Reading the interface between a minibinder and an N-acetyltransferase

The target, an N-acetyltransferase from Gammaproteobacteria: MHAIKLTSTHCIIRPFQLKDLECFAEYRGQESVARYQSWSNYSYQDAVKLFEAMDYSTFGSIGQWYQLAIVAKKGDSLLGDLAIHFVDEQQLEIGFTVAPQFQGQGIASEAVSALLAYVFTHLKIHRVTATTDVNNVASYKLLEKLKFRREAHFIQNIFFKGKWGDEYQYALLRSESVSRK

The starting binder, 92 residues long: RRRRSARARRRERRRNRRHASPLARFLERILDALLAVMRRLYRELFRLQFGPGAADPDADDETNRERVDRLQAELAVYRARERMLDAMIDAA

Predicted starting complex, target first:
């Protein structure tokens, strides 16, 4: 199987398809999502360019980045997305977004948990990291709930939307994930 | 109709490296160097597309689109070179 497909209780995590791109561009362009992103006015064409750059047949290739869709198990509606960067043979960097109308329903937690189980058990990944703006409380609280450890506070390491800001970097090891029951 | 992933193929080759020809070992070193460059470019693209990290402080959406376009074009060249090196190593 070349294409990744993960199933959780309420979600499927799969490659983006052309049909997802309108919804993806719409929610990525909303202010509450764009606040912590490089974009202010994300367009459908921006989403098309991202999709055209993805080669899911190479999923897992070292150095490469992949965007995955989080879709409802019933009806295949786009709920959000996951980003995966394969840093090296043993390490990943991840990001996640849930569309605003679906936030607060445990979707990000469920989807990230399913991804973590897959990468630790099937891909034998050693360590997963995630980096977030220190003001993105919802994001880093989710990481802490999933037992990621805060390993760094980068002070004024980014210049973003008119000012210098801080980031937190979190990490989780395979051995720490296995010990969770 | 189904192919092994690039990850699985590279892992297998690494397990068998002591049996590889001198040409295959040389090509693997070149591939490793290329992957290091791609890793840096993909991280920049990932942060630009997904988060704030790579954004130019003075950039607007059009400037960010130009940076994305340049990174994607550069990565497309590197991905083509990666595929060619993988095939050459498999044949070696």
């Amino acid at each position: 199987m070349h294409a990744i497909k993960l199933t959780s209780t309420h979600c499927i995590i799969r490659p983006f398809q052309l049909k997802d791109l309108e919804c993806f561009a719409e929610y990525r362009g909303q202010e509450s999502v764009a606040r912590y992103q490089s974009w202010s006015n994300y367009s459908y064409q921006d989403a098309v360019k991202l999709f055209e750059a993805m080669d899911y047949s190479t999923f897992g290739s070292i150095g490469q980045w992949y965007q995955l869709a989080i879709v409802a198990k019933k009806g295949d509606s786009l709920l959000g997305d996951l980003a995966i960067h394969f840093v090296d043979e043993q390490q990943l960097e991840i990001g996640f977004t849930v569309a605003p109308q679906f936030q607060g329903q445990g979707i990000a937690s469920e989807a990230v948990s399913a991804l973590l189980a897959y990468v630790f058990t099937h891909l034998k990944i050693h360590r997963v990291t995630a980096t977030t703006d220190v003001n993105n409380v919802a994001s880093y609280k989710l990481l802490e709930k999933l037992k990621f450890r805060r390993e760094a506070h980068f002070i004024q390491n980014i210049f973003f939307k008119g000012k210098w800001g801080d980031e937190y970097q979190y990490a989780l090891l395979r051995s720490e994930s296995v010990s969770r029951k | 109709r189904r192919r092994r992933s690039a990850r699985a193929r590279r892992r297998e080759r690494r397990r068998n490296r002591r049996h590889a020809s001198p040409l295959a070992r040389f090509l693997e070193r070149i591939l490793d160097a290329l992957l290091a460059v791609m890793r840096r470019l993909y991280r920049e693209l990932f942060r630009l597309q997904f988060g704030p990290g790579a954004a130019d402080p003075d950039a607007d959406d059009e400037t960010n689109r130009e940076r994305v376009d340049r990174l994607q074009a550069e990565l497309a060249v590197y991905r083509a070179r990666e595929r060619m090196l993988d095939a050459m190593i498999d044949a070696a």

The binder's second helix lies against target strands bearing Trp65, Ala83 and Glu93. Its first helix reaches target Glu89, its third covers target Trp39, and the loop between the second and third runs past target Ser38 and Phe159. Every structure and effect described here comes from computation, not measurement. Each variant carries edits to the best binder so far, called the reference.

The first edit is Arg65Glu, in the third helix. The arginine rests on target Trp39, hydrogen-bonds to the Asn41 backbone and forms a salt bridge with Asp46. The predicted hold on the target is looser. No reliable pose emerges, plausibly because glutamate puts a negative charge beside target Asp46.

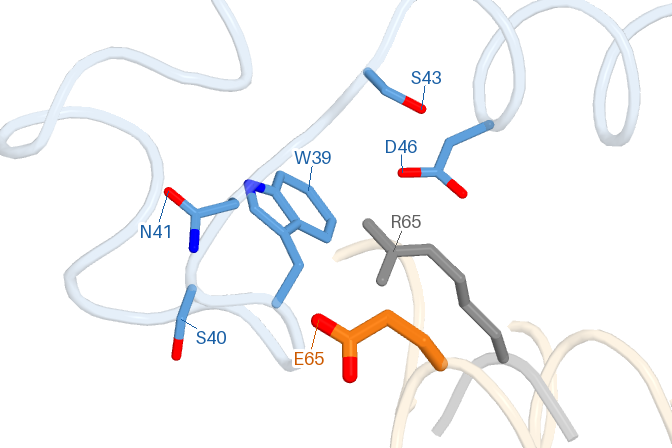
Arg65Glu, with the old side chain gray, the new one orange, and target residues including Trp39, Asn41 and Asp46 blue. Throughout, dashed lines are the polar contacts of just the one model drawn; only those that persist from model to model count as bonds in the text.

Gly51Gln alters a loop residue whose backbone hydrogen-bonds to target Gln37 and Ser38. The computed effect is unfavorable for binding. The binder cannot be placed with confidence, and this turn may have little room for a side chain.

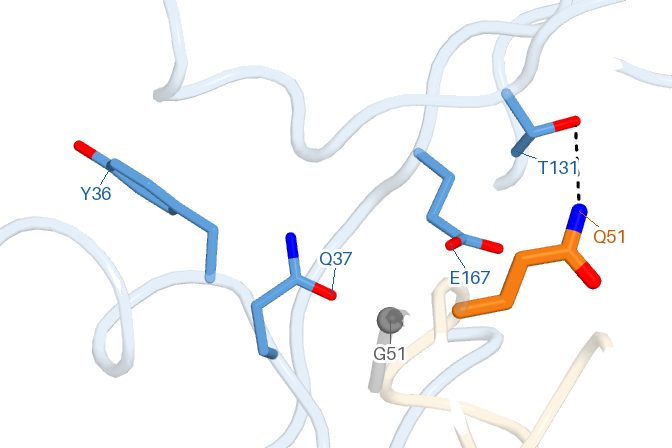
Gly51Gln beside target Tyr36, Gln37, Thr131 and Glu167.

Arg2Leu, Asn64Lys, Arg65Met and Gln72Ser come together. Arg2 grazes target Met1, Asn64 contacts target Ser38 and Trp39, Arg65 pairs with target Asp46, and Gln72 touches target Ala53. The bottom line is poorer predicted binding. The pose is uncertain; losing the third helix's polar contacts could be responsible, but no single edit can be blamed.

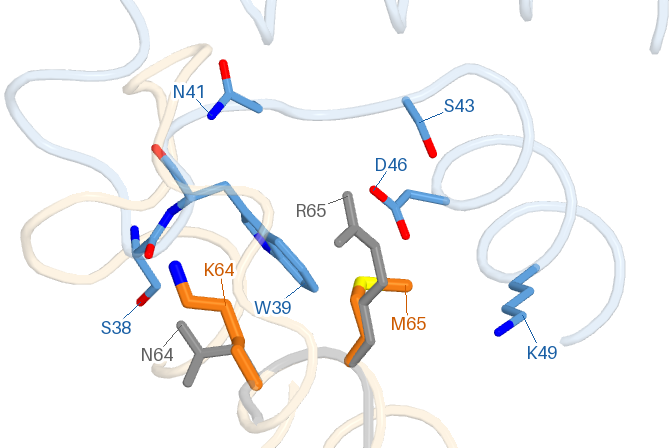
Arg65Met and Asn64Lys laid onto the reference pose, near target Ser38, Trp39 and Asp46.

Met38Glu replaces a second-helix residue that only brushes target Gly63 and Gln64. Relative to the reference, it is predicted to bind about the same, and is not kept. The glutamate finds no steady partner and some contacts shift elsewhere, suggesting a peripheral position.

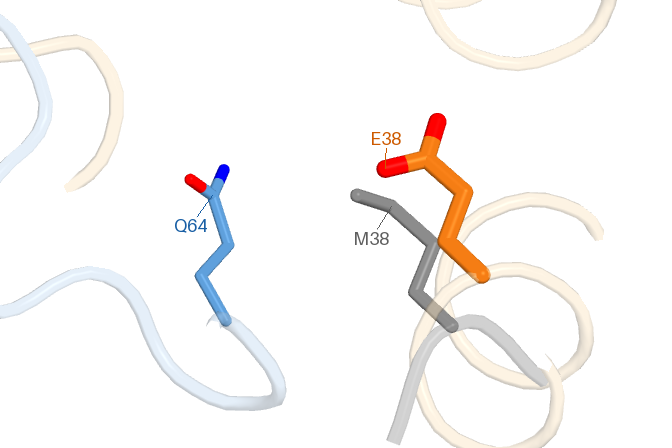
Met38Glu beside target Gln64.

Arg3Met changes a residue near the binder's amino terminus that lightly touches target His2 and Ser57. Predicted affinity after the edit is reduced. No dependable pose results, and such faint original contacts do not explain the loss.

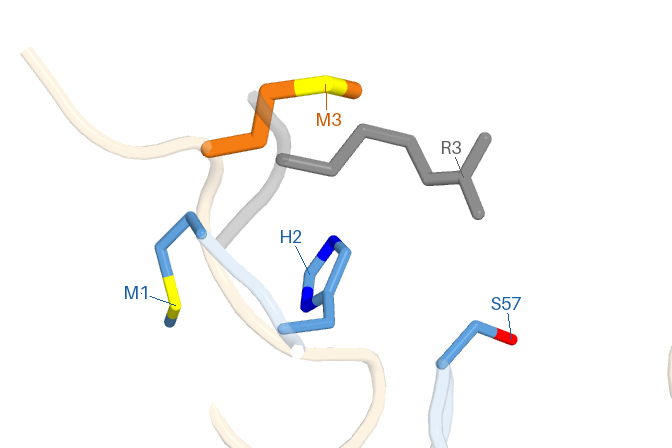
Arg3Met with target Met1, His2 and Ser57.

Arg47Lys swaps the second-helix residue that forms a salt bridge with target Glu167. The expectation is that this weakens binding. The binder's placement becomes uncertain although the charge is preserved, so arginine's longer reach or broader hydrogen-bonding group may matter.

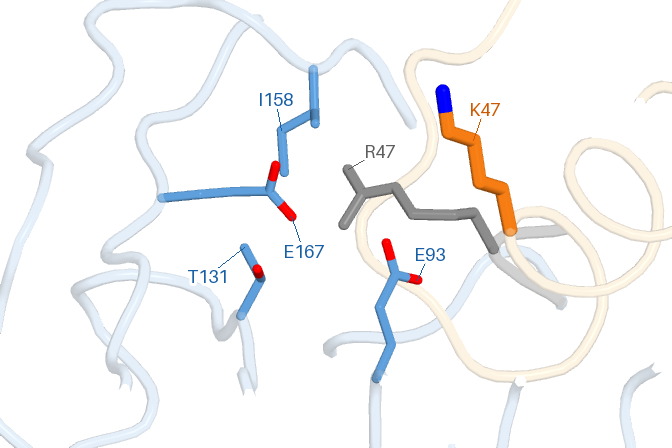
Arg47Lys among target Glu93, Thr131, Ile158 and Glu167.

Gly51Ser returns to the loop glycine bonded to target Gln37 and Ser38. The modelled hold is looser, with no trustworthy pose. Since both small serine and larger glutamine do worse, the turn probably needs glycine's backbone freedom or its lack of a side chain.

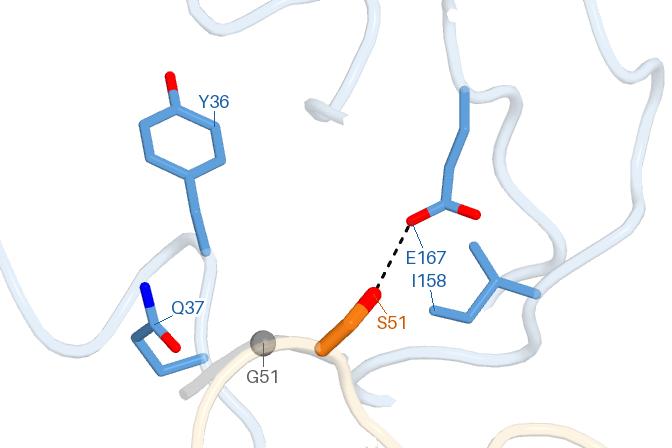
Gly51Ser beside target Tyr36, Gln37, Ile158 and Glu167.

The next variant combines Arg3Tyr, Arg14Asn, Leu45Tyr and Pro57Ile. Arg3 skims target His2 and Ser57, Arg14 pairs with target Glu89, Leu45 leans on target Trp65, and Pro57 meets target Phe159. The predicted effect is unfavorable for binding. Without a credible pose, and with the edits made together, the cause remains open.

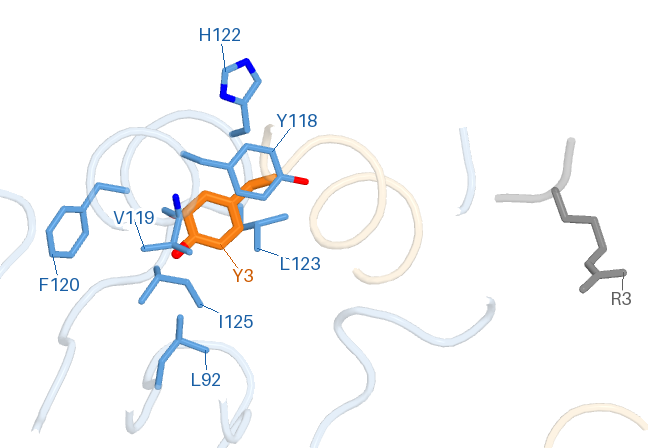
Arg3Tyr laid onto the reference pose, near target Tyr118, Leu123 and Ile125.

Tyr42Gly removes a second-helix ring that lies against target Gly63, Gln64 and Trp65. The upshot is improved predicted binding, and this variant becomes the reference. Glycine scarcely touches target Gly63 and His85, but binder Leu35 now meets target Ile62, binder Arg2 meets target His2, and binder Arg10 replaces Arg14 in pairing with target Glu89. Removing the ring may let the helices settle better, despite glycine's usual cost to a helix.

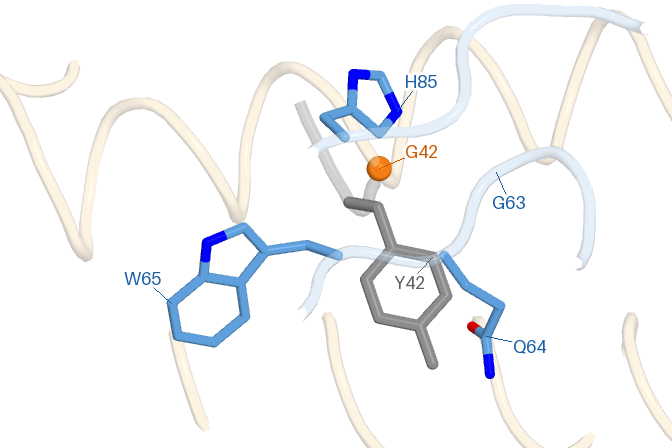
Tyr42Gly against target Gly63, Gln64, Trp65 and His85.

Leu35Ala, Leu48Glu, Asp56Met and Asp61Gln follow. Leu35 touches target Ile62, the Leu48 backbone bonds to target Ser38, Asp56 grazes target Phe159, and Asp61 contacts target Trp39, Ser40 and Asn41. Relative to the reference, this variant is predicted to bind far worse. No pose is convincing; lost packing and a disturbed loop are possible causes that cannot be separated.

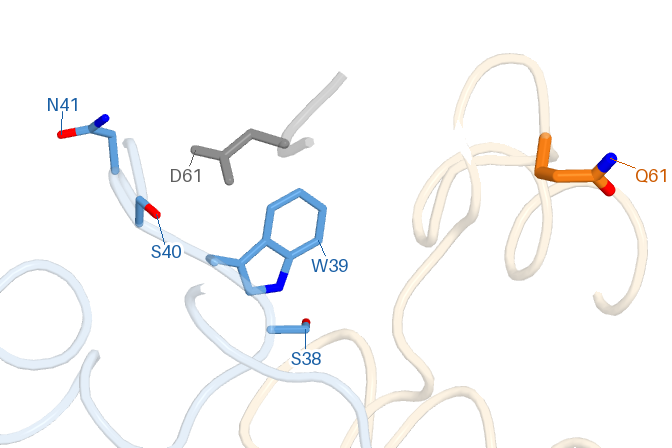
Asp61Gln laid onto the reference pose, beside target Ser38, Trp39, Ser40 and Asn41.

Another variant joins Ala6Gln, Arg10Tyr, Arg43His and Pro52Ala. Ala6 has no steady partner, Arg10 pairs with target Glu89, Arg43 contacts target His85 and Glu93, and Pro52 rests on target Ile158 and Phe160. Predicted affinity is greatly improved, and all four edits enter the reference. Gln6, Tyr10 and the unchanged Arg7 now gather around target Ile62, with Gln6 hydrogen-bonding to its backbone. His43 hydrogen-bonds to target Glu93, while Ala52 keeps proline's partners. Covering the hydrophobic isoleucine is a plausible explanation, though no edit is tested alone.

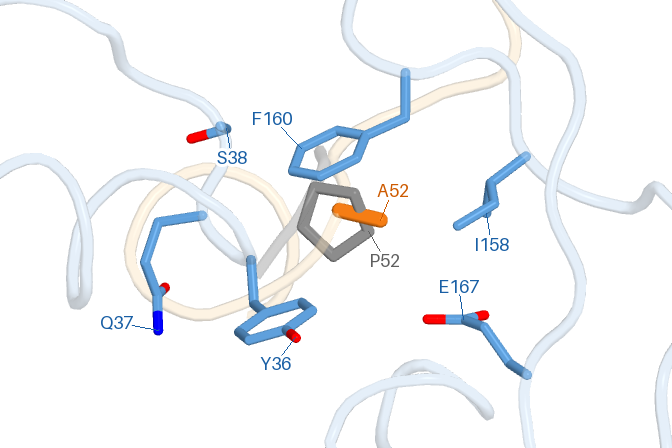
Pro52Ala with target residues including Gln37, Ser38, Ile158 and Phe160.

Ala55Glu changes a loop residue resting on target Trp164. The expectation is that it strengthens binding, and it is carried forward. Glu55 lies against target Phe159 and Phe160, makes a backbone-to-backbone hydrogen bond with Phe159, and bonds to the target's Lys161 backbone. This attachment seems to outweigh the contacts lost by binder Ala52 and Asp61, perhaps helped by new ones from binder Arg7 and Gly53.

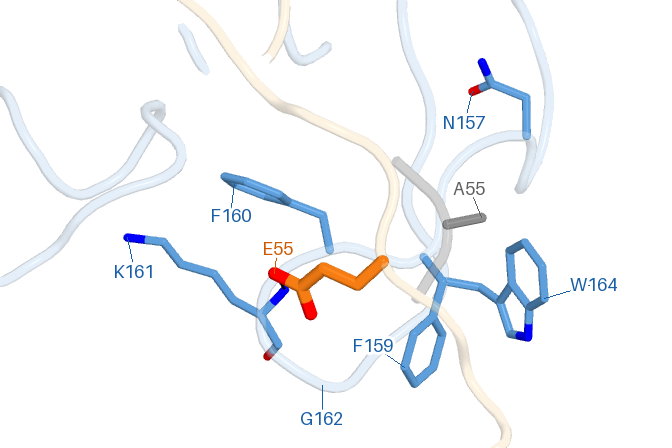
Ala55Glu beside target Phe159, Phe160, Lys161 and Trp164.

Phe50Asn replaces a second-helix ring seated on target Ala83, Gly95 and Phe96. The predicted hold is neither tighter nor looser, so phenylalanine stays. Asparagine still touches target Ala83 and hydrogen-bonds to target Arg28 and Gln67, apparently trading hydrophobic packing for polar contacts of similar worth.

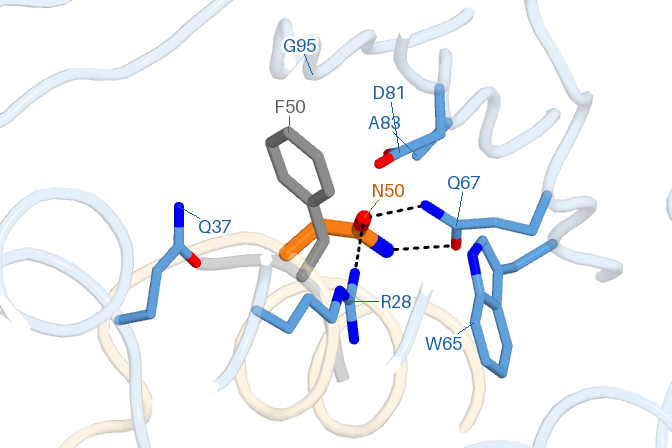
Phe50Asn among target residues including Arg28, Gln67, Ala83 and Gly95.

Val37Pro alters a second-helix position with no lasting target contact. The computed effect is strongly unfavorable for binding. Proline finds no partner either, while binder Arg7 loses its packing against target Ile62, Glu89 and Ile125. Proline lacks the amide hydrogen that helical bonding requires, so it probably distorts this helix and shifts the first.

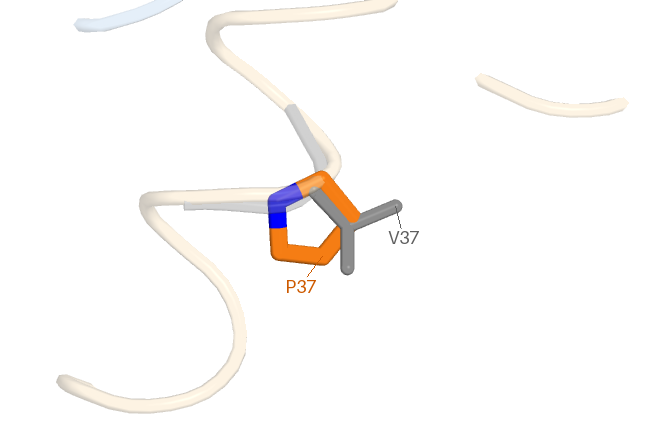
Val37Pro, with no target residue close enough to draw.

Ala20Leu changes a loop residue that has no steady contact with the target. On balance, predicted binding is unaffected, and the reference stands. Leucine also stays clear of the target, which probably explains why its bulk matters little.

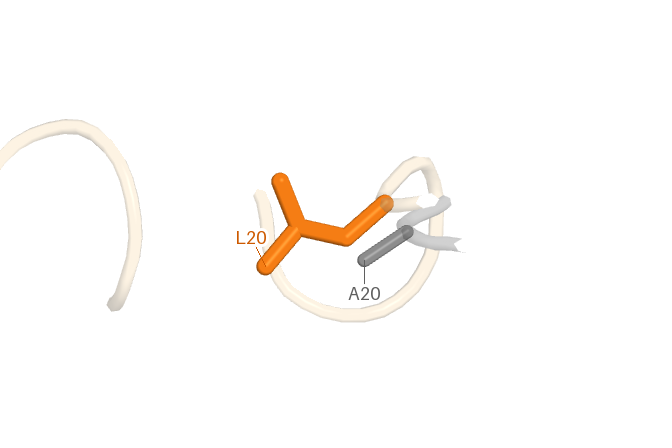
Ala20Leu, with no target residue within drawing range.

The best design carries Ala6Gln, Arg10Tyr, Tyr42Gly, Arg43His, Pro52Ala and Ala55Glu, and is predicted to bind far better than the start: RRRRSQRARYRERRRNRRHASPLARFLERILDALLAVMRRLGHELFRLQFGAGAEDPDADDETNRERVDRLQAELAVYRARERMLDAMIDAA

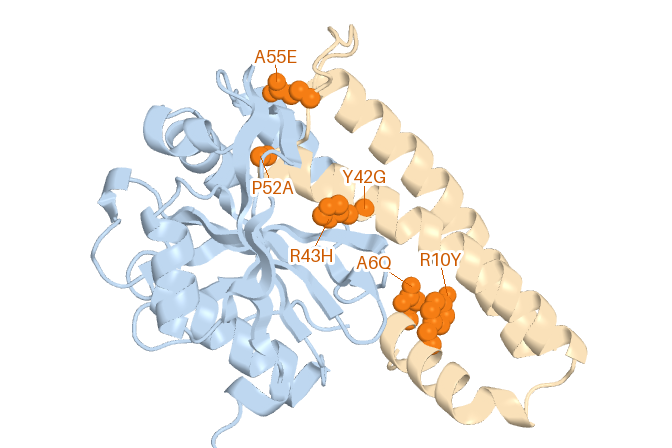
The final complex, with the target pale blue, the binder pale orange and side chains that differ from the start as orange spheres.

The predictions favor a binder that surrounds target Ile62, here using Gln6, Arg7, Tyr10 and Leu35, although their individual shares are unknown. In the second helix they favor glycine over tyrosine at position 42, and arginine over lysine at 47, opposite target Glu167. Hydrophobic Leu45 and Phe46 of the binder cover target Trp65, His43 offers target Glu93 a hydrogen bond, and position 50 accepts either phenylalanine or asparagine.

In the following loop, the predictions favor glycine at 51 and glutamate at 55, which engages the target backbone around Phe159. In the third helix they favor arginine at 65, facing target Trp39 and Asp46. They argue against reversing that charge, adding a side chain at 51, replacing binder Arg3 with methionine, or putting proline inside the second helix, even at a position that makes no steady contact with the target.